A tyrosine lies at the heart of this binding site, on a strand flanked by loops and a helical stretch that carries both charged and greasy side chains. It belongs to the target, an Activator of Hsp90 ATPase homologue 1/2-like C-terminal domain-containing protein from the Bacteroidota/Chlorobiota group.

The target sequence: MSKTIIQDVLFKNTTPRELYDIYTDGKKHSIATGAPAEISPTEGSSYSAHSGYITGKNLQLIPDRLIVQSWRAQSWDAGDIDSTFIIYLEPIGSDVMLHAVHANVPDNAYDDIDAGWKKMYWEPFRLYLAGTPITKASM

The starting binder, a 115-residue nanobody: QLQLVESGGGLVQAGGSMRLSCAASRNIGFVPVGWHRQAPGKQRELVAKILLLYTDYADSVKGRFTISRDNTKNTVYLQMNSLKVEDTAVYYCAAEDFSTDEIYWGQGTQVTVSS

Co-folded model of the target and the binder:
């Protein structure tokens, strides 16, 4: 069984370009999350995050607006279909609403992955934007 | 809730090896899981921690202890090699529930290293 995660996350005083770049540039992604990532903003390219625990492909990229990725954890069975992760960036004045949709998430990991986006991505992204990035992934 | 059950503790001679197991009641592949220990008269201290593929160790055990995970069994291990008398302690498994910020603890397993 699987579920869909839906999150709407407000980022104050930033731009869609800035958030898009943090997520899609491997160096910025690595600094912001405190974990090695290999990502380039090229449709069809493969990516990895968290030292390869998460892998997938960039399925559709519209700069500063839309990111669509296949998304798979190393721990998933070979027969599991990849999940799909989507970010849509909506400018609201001087702020950005980040809309995240993560479809086909396994039930037994739903709560942890849902909370993990907040703890391991959005909060670290806020620290990165404030100039005080974390030194490594929370442990 | 998340339940953790440690096993594998006991008596071992200095220089020996032992493997502890921590079985979880559900998937722990996306949260921090750690081994802590408490020696008599001391504070509980973190020994080893695993999050996704990242591991971290207390300085006193680096090179001797290895934390690992088998996600097919929802189990985290602590391989302890080159054991010393000062490694004698009750060892606890802990995992964080990201959704509640609660840390869940096992019952503990005694490790006694004799000279």
């Amino acid at each position: 069984m699987s579920k869909t995660i839906i999150q709407d996350v407000l980022f104050k005083n930033t731009t869609p370009r800035e958030l898009y770049d943090i997520y899609t540039d491997g160096k910025k992604h690595s600094i912001a999350t405190g974990a090695p990532a290999e990502i380039s903003p090229t449709e069809g390219s493969s990516y990895s995050a968290h030292s390869g625990y998460i892998t997938g492909k960039n399925l559709q990229l519209i700069p500063d607006r839309l990111i669509v990725q296949s998304w798979r954890a190393q721990s998933w069975d070979a027969g599991d279909i990849d999940s799909t992760f989507i970010i849509y960036l909506e400018p609201i004045g001087s702020d950005v609403m980040l809309h995240a949709v993560h479809a086909n998430v396994p039930d037994n990991a739903y709560d942890d992955i849902d909370a993990g986006w907040k703890k391991m991505y959005w909060e670290p992204f806020r620290l990165y934007l404030a100039g005080t990035p974390i030194t490594k992934a929370s442990m | 809730q998340l339940q953790l059950v440690e096993s594998g503790g006991g008596l071992v001679q200095a220089g020996g090896s032992m493997r502890l197991s921590c079985a979880a009641s559900r998937n722990i592949g996306f949260v921090p899981v750690g081994w802590h220990r408490q020696a008599p008269g001391k504070q509980r201290e973190l020994v080893a921690k695993i999050l996704l593929l990242y591991t971290d160790y207390a300085d006193s055990v680096k090179g001797r202890f290895t934390i690992s995970r088998d996600n097919t069994k929802n189990t985290v291990y602590l391989q302890m090699n080159s054991l010393k008398v000062e490694d004698t302690a009750v060892y606890y498994c802990a995992a964080e529930d990201f959704s509640t910020d609660e840390i869940y603890w096992g019952q503990g397993t005694q490790v006694t290293v004799s000279s």

All structures and binding outcomes here came from computation, and none was measured. Numbering runs sequentially along each chain, with no antibody-specific scheme.

That tyrosine, target Y53, met the nanobody's CDR1 and CDR2 loops and its framework residue N71, while CDR3 lay against the helical stretch. Each trial mutated the best binder so far, called the baseline, and was compared with it.

The first trial made L51I in CDR2, where leucine rested against target M120 and M139. With this mutation, the complex was predicted to form far less readily. No reliable binding geometry emerged, so there were no new contacts to inspect. Isoleucine is just as greasy but branches closer to the backbone, which may have been awkward for the loop.

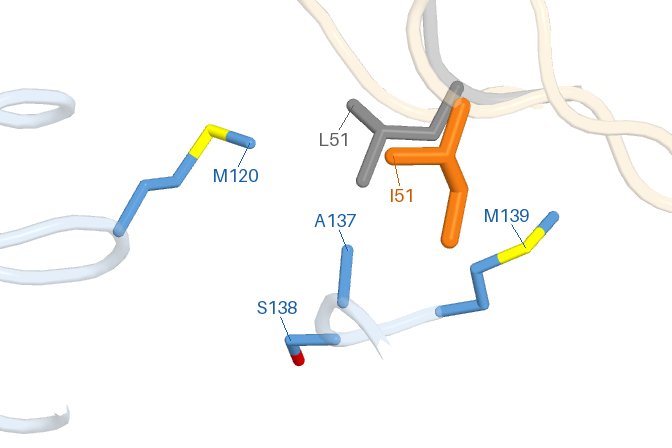
L51I overlaid on the baseline pose near target M120 and M139, with the old side chain gray, the new one orange and target residues blue. Each close-up shows one of several predicted models, with close polar atoms joined by dashes; the text goes by what most predictions agree on, which may be fewer bonds.

Next door, L52I replaced a leucine nestled among target H50, Y53 and M120. The mutation was judged likely to be highly detrimental to binding, and the nanobody could not be placed with confidence. Since the two side chains are the same size, shape was the probable problem.

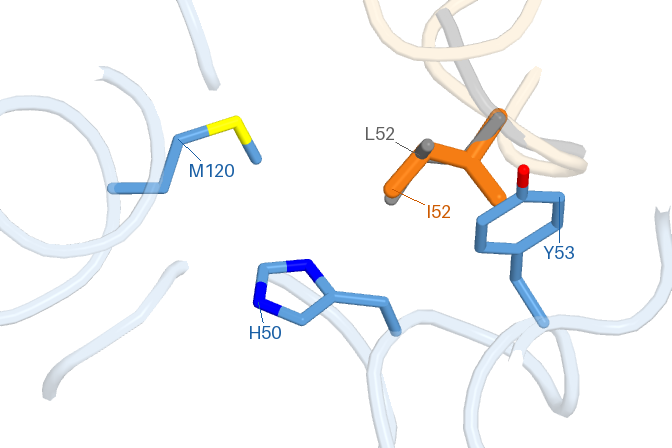
L52I with target H50, Y53 and M120.

In CDR1, N27L changed an asparagine that touched target N108 and hydrogen bonded to it. The computed result was much weaker binding, with no dependable pose. A leucine side chain cannot hydrogen bond, so it plausibly made a poor partner for the target's polar amide.

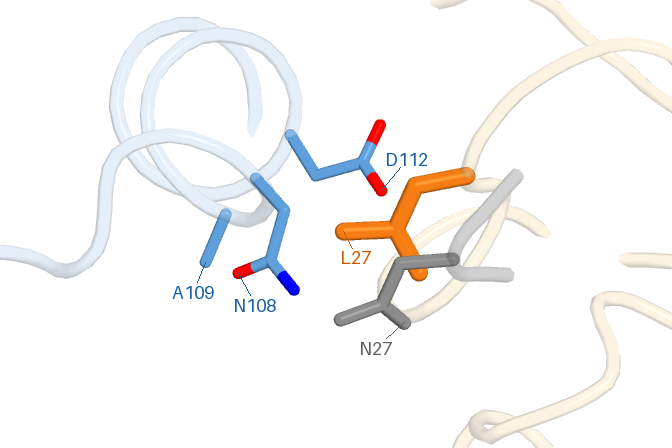
N27L with target N108, A109 and D112.

R26Y, also in CDR1, replaced an arginine that formed a salt bridge with target D112. The sequence containing it was predicted to bind far more loosely. Its position on the target was uncertain, but losing the positive charge opposite an aspartate was a reasonable explanation.

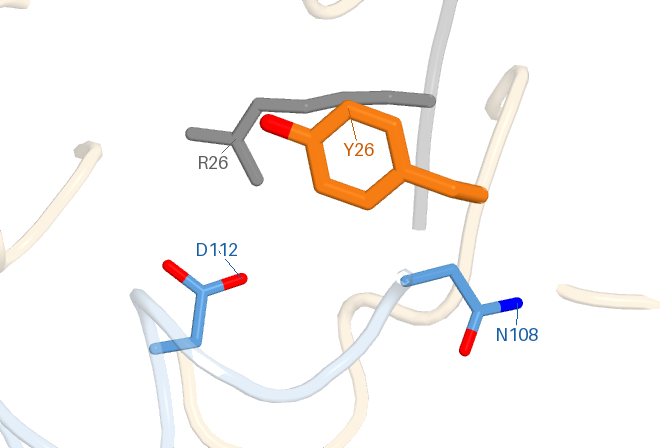
R26Y with target N108 and D112.

G29D added a side chain to a CDR1 glycine whose contact was a backbone hydrogen bond to target Y53. With this mutation, the complex was expected to form far more readily. The aspartate kept the backbone bond, settled against target S75 and hydrogen bonded to it, although binder F98 lost contact with target G116. The extra polar anchor probably helped, and replacing a flexible glycine may also have steadied the loop. G29D joined the baseline.

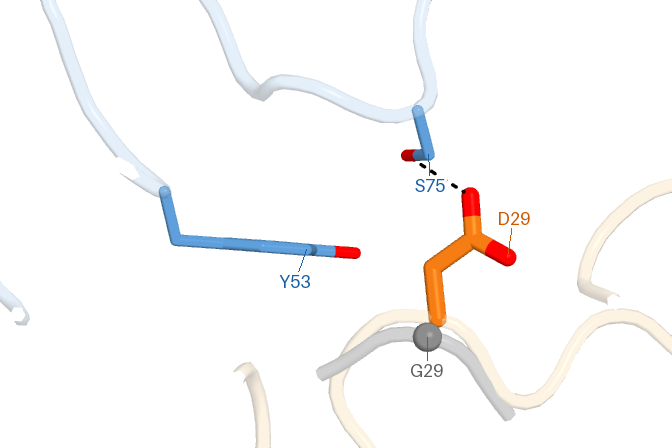
G29D with target Y53 and S75.

The next trial paired L52I with D101I. The leucine touched target H50, Y53 and M120, and the CDR3 aspartate formed a salt bridge with target K119. In the model, the pair was strongly detrimental to binding and gave no trustworthy pose. L52I had already done badly alone, so the cost of removing the salt bridge could not be separated out.

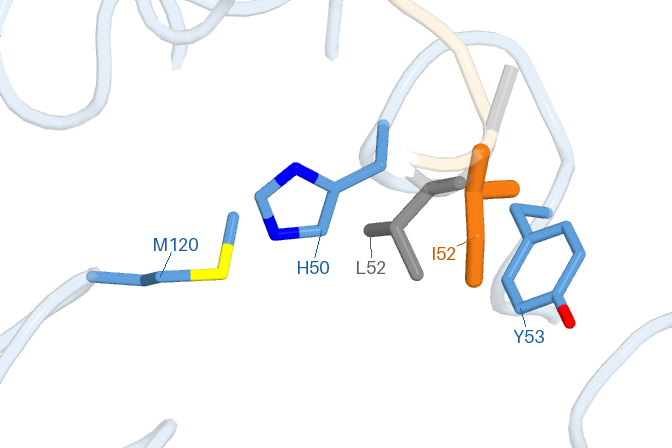
L52I overlaid on the baseline pose, with target H50, Y53 and M120.

P32Q and L52R changed a CDR1 proline with no consistent target contact and that same CDR2 leucine. Computed for the pair was much weaker binding, again without a settled arrangement. Arginine may have brought an unwelcome charge into a largely nonpolar patch, or losing proline may have loosened CDR1.

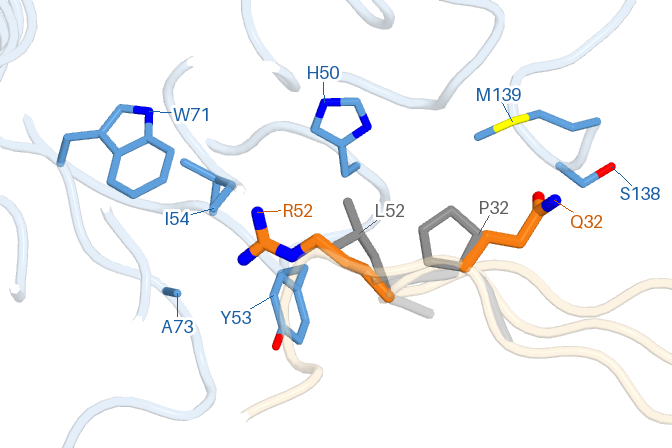
L52R and P32Q overlaid on the baseline pose, with target residues including H50, Y53, W71 and M139.

V31T came with Y54L. The CDR1 valine only grazed target D112, while the CDR2 tyrosine lay against target A35, H50 and A137. This sequence bound much more loosely in the model. Threonine still just brushed D112, but leucine retained only A35. Elsewhere, binder D29 lost its backbone bond to target Y53 and its packing against target S75, binder F30 traded target A109 for D112, and binder P32 reached target M139. Losing contact with target H50 may have mattered, though neither mutation was tested alone.

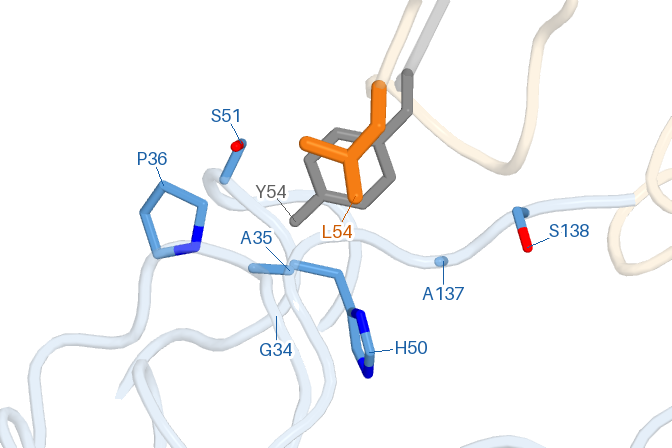
Y54L with target residues including A35, H50, S51 and A137.

D29M and D101Y replaced two aspartates, the first bonded to target Y53 and S75 and the second paired with target K119. With both mutations, the complex was predicted to form much less readily, and no convincing pose was found. Exchanging short, charged side chains for bulky neutral ones probably cost polar anchors, but the share of each was unknown.

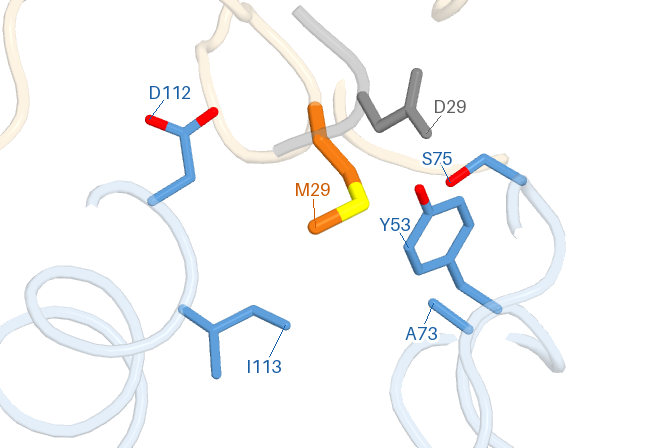
D29M with target residues including Y53, A73 and S75.

Y54D and T100S changed the tyrosine beside target A35, H50 and A137, plus a CDR3 threonine with no lasting contact. Relative to the baseline, the pair was predicted to be beneficial for binding. The aspartate sat against target H50 and hydrogen bonded to both H50 and S51, while the serine stayed unengaged. Binder F30 gained target W76, and binder N27 stopped packing against target N108. The new hydrogen bonds were the likelier cause, since a carboxylate suits histidine and serine donors, but this trial did not isolate them. Both mutations were carried forward.

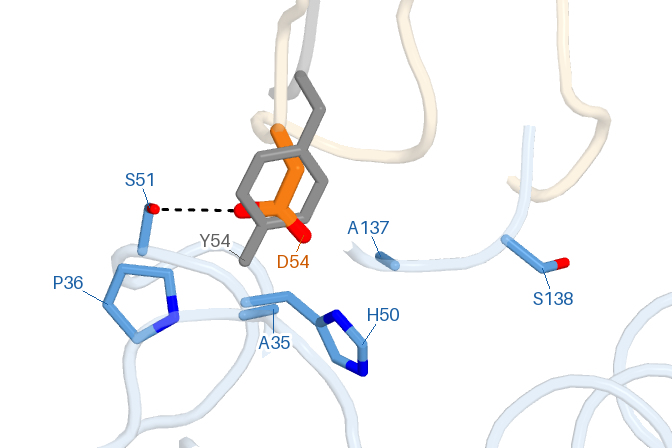
Y54D with target residues including A35, H50 and S51.

R26Y was then tried on this baseline, where the arginine still paired with target D112. The calculation gave weaker binding. This time there was a pose to examine, and the tyrosine made no stable contact with the target. That supported the idea that position 26 contributed through its salt bridge.

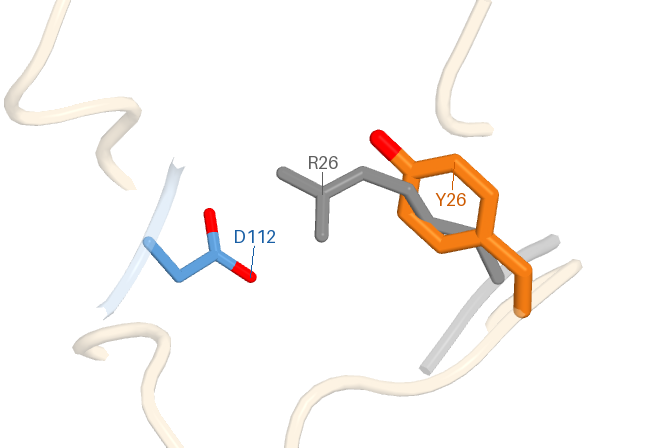
R26Y with target D112.

L52F and S100T enlarged the leucine among target H50, Y53 and M120 and restored threonine at the unengaged CDR3 position. The sequence was predicted to bind with roughly unchanged tightness, and the baseline stayed. Phenylalanine kept the leucine's partners, and threonine found none. However, binder F30 lost target Y53, and binder D54 lost its hold on target H50. The patch seemed to accept a flat nonpolar ring, perhaps at some cost to nearby contacts.

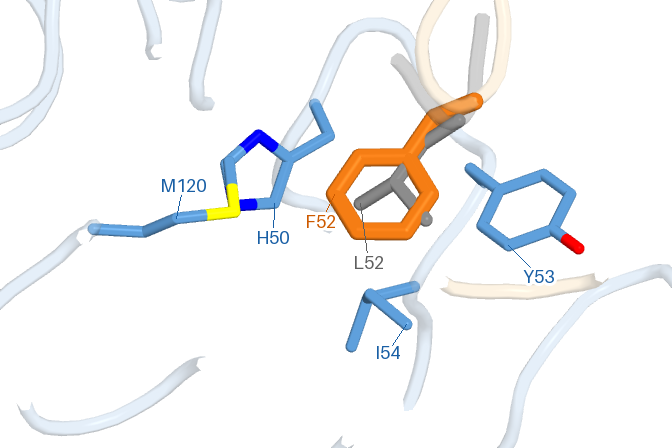
L52F with target H50, Y53, I54 and M120.

S99E altered a CDR3 serine that lightly brushed target D111 and A115. With glutamate there, the complex was expected to form less readily. The new negative charge sat close to target D111, and target Y53 lost both its backbone bond with binder D29 and its contact with binder F30. Repulsion between the two acids was the simplest explanation.

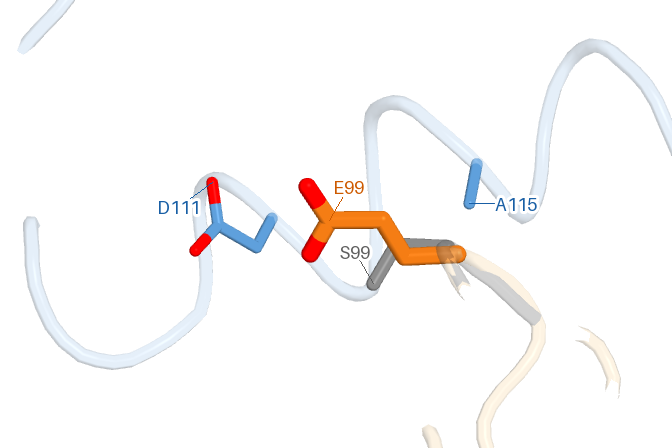
S99E with target D111 and A115.

L52F returned alongside D54G, changing the leucine against target H50, Y53 and M120 and the aspartate bonded to target H50 and S51. The combination was modelled as highly detrimental to binding. Phenylalanine again kept the same partners, but glycine held on to nothing. The backbone bond from binder D29 to target Y53 also went, as did the contacts of binder F30 with target W76 and binder F98 with target A115. Because L52F had been tolerated in another pairing, suspicion fell mainly on D54G.

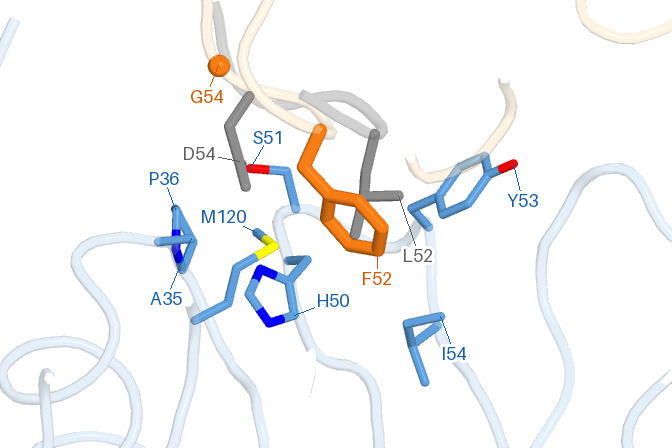
L52F and D54G with target residues including H50, S51, Y53 and M120.

V31R replaced the CDR1 valine that skimmed target D112. Computed binding was essentially unaltered, and the mutation was not kept. Arginine lay against D112 and formed a salt bridge with it, binder R26 gained a hydrogen bond to the backbone of target N108, and binder L51 reached target S138. Meanwhile, binder D29 lost its backbone bond to target Y53, and binder F30 lost target Y53 and W76. The gains and losses may simply have cancelled.

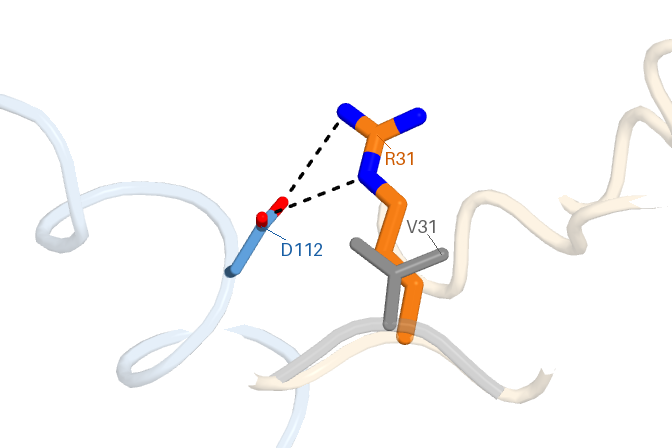
V31R with target D112.

F30L changed the CDR1 phenylalanine that sat in a pocket formed by target Y53, W71, A73, W76, A109 and I113. The sequence containing it bound more loosely in the prediction. Leucine touched target Y53, D112 and I113 but reached neither tryptophan nor either alanine, and binder D54 lost its hydrogen bond to target H50. The smaller side chain probably left this aromatic pocket underfilled.

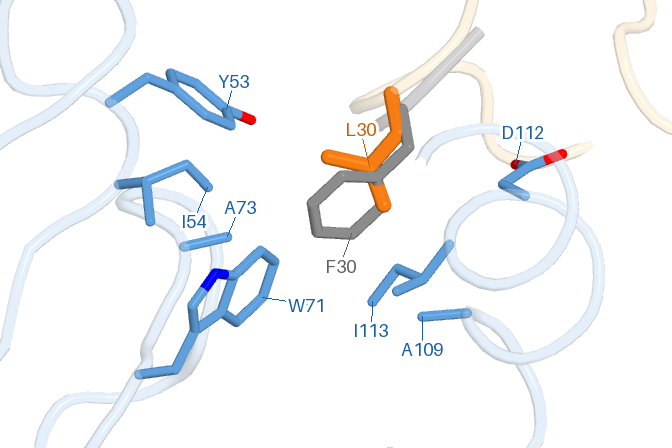
F30L with target residues including Y53, W71, A73 and I113.

D97L replaced a CDR3 aspartate that lay near another aspartate, target D112. With this mutation, the complex was predicted to form more readily. Leucine made no persistent contact with the target, so the benefit probably came from removing repulsion between like charges. D97L entered the baseline.

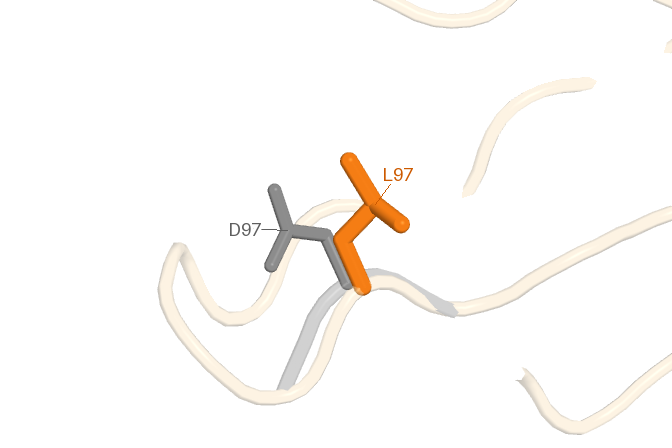
D97L, with no target residue near enough to be drawn.

L52W and D54F put large aromatic rings in place of the leucine touching target H50, Y53 and M120 and the aspartate touching target A35 and bonded to target H50 and S51. The pair was predicted to be strongly detrimental to binding. Tryptophan kept the leucine's partners, but phenylalanine lay against target K136 and A137 instead of the aspartate's. Binder F30 lost target W76, and binder D56 lost target K136. The missing hydrogen bonds at position 54 were a likely cause, though crowding by tryptophan could have contributed.

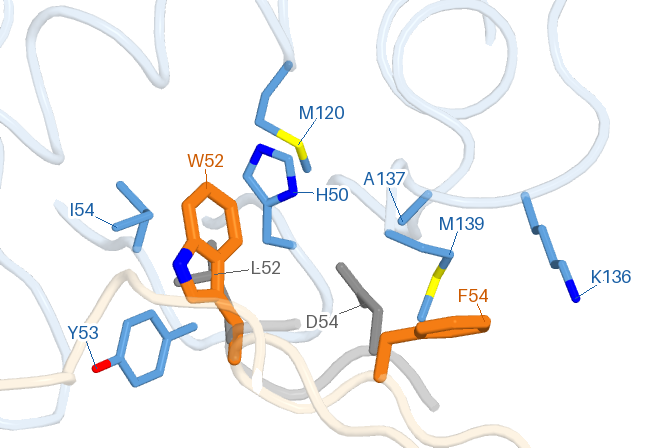
D54F and L52W with target residues including H50, Y53, M120, K136 and A137.

The best design overall carried G29D, Y54D, D97L and T100S. It was predicted to bind far better than the starting nanobody, with a confidently modelled interface.

Its sequence: QLQLVESGGGLVQAGGSMRLSCAASRNIDFVPVGWHRQAPGKQRELVAKILLLDTDYADSVKGRFTISRDNTKNTVYLQMNSLKVEDTAVYYCAAELFSSDEIYWGQGTQVTVSS

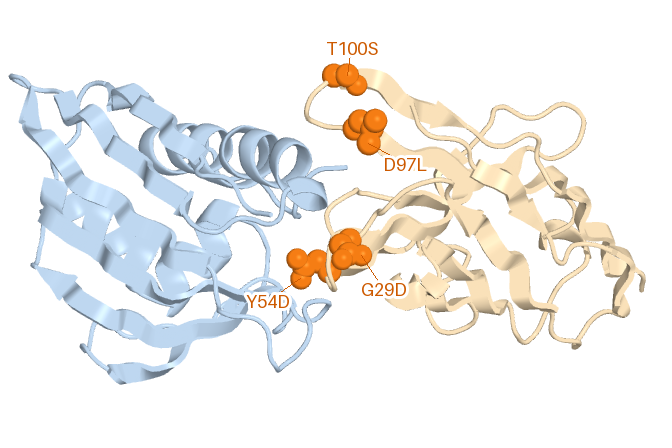
The whole final complex, with the target pale blue, the binder pale orange and side chains that differ from the start shown as orange spheres.

For this target, the predictions favored a nonpolar core of the right shape. Binder position 30 did better with phenylalanine than leucine in the pocket lined by target Y53, W71 and W76. Leucine suited binder positions 51 and 52 against target M120, with phenylalanine apparently tolerated at 52. Binder L53, N71 and F98 also carried contacts, but their preferences went untested.

Around that core, the predictions favored matched polar partners: aspartate at binder position 29 for target S75, arginine at 26 for target D112, and probably aspartate at 54 for target H50 and S51. Binder D101 kept its salt bridge to target K119, although its value was never tested alone.

They disfavored isoleucine at binder positions 51 and 52, leucine at 27, and the combinations that put arginine at 52 or leucine, glycine or phenylalanine at 54. Negative charge depended on location. It was favored where the target offered hydrogen bond donors, and best avoided at binder positions 97 and 99, which faced the target's own acids, D112 and D111.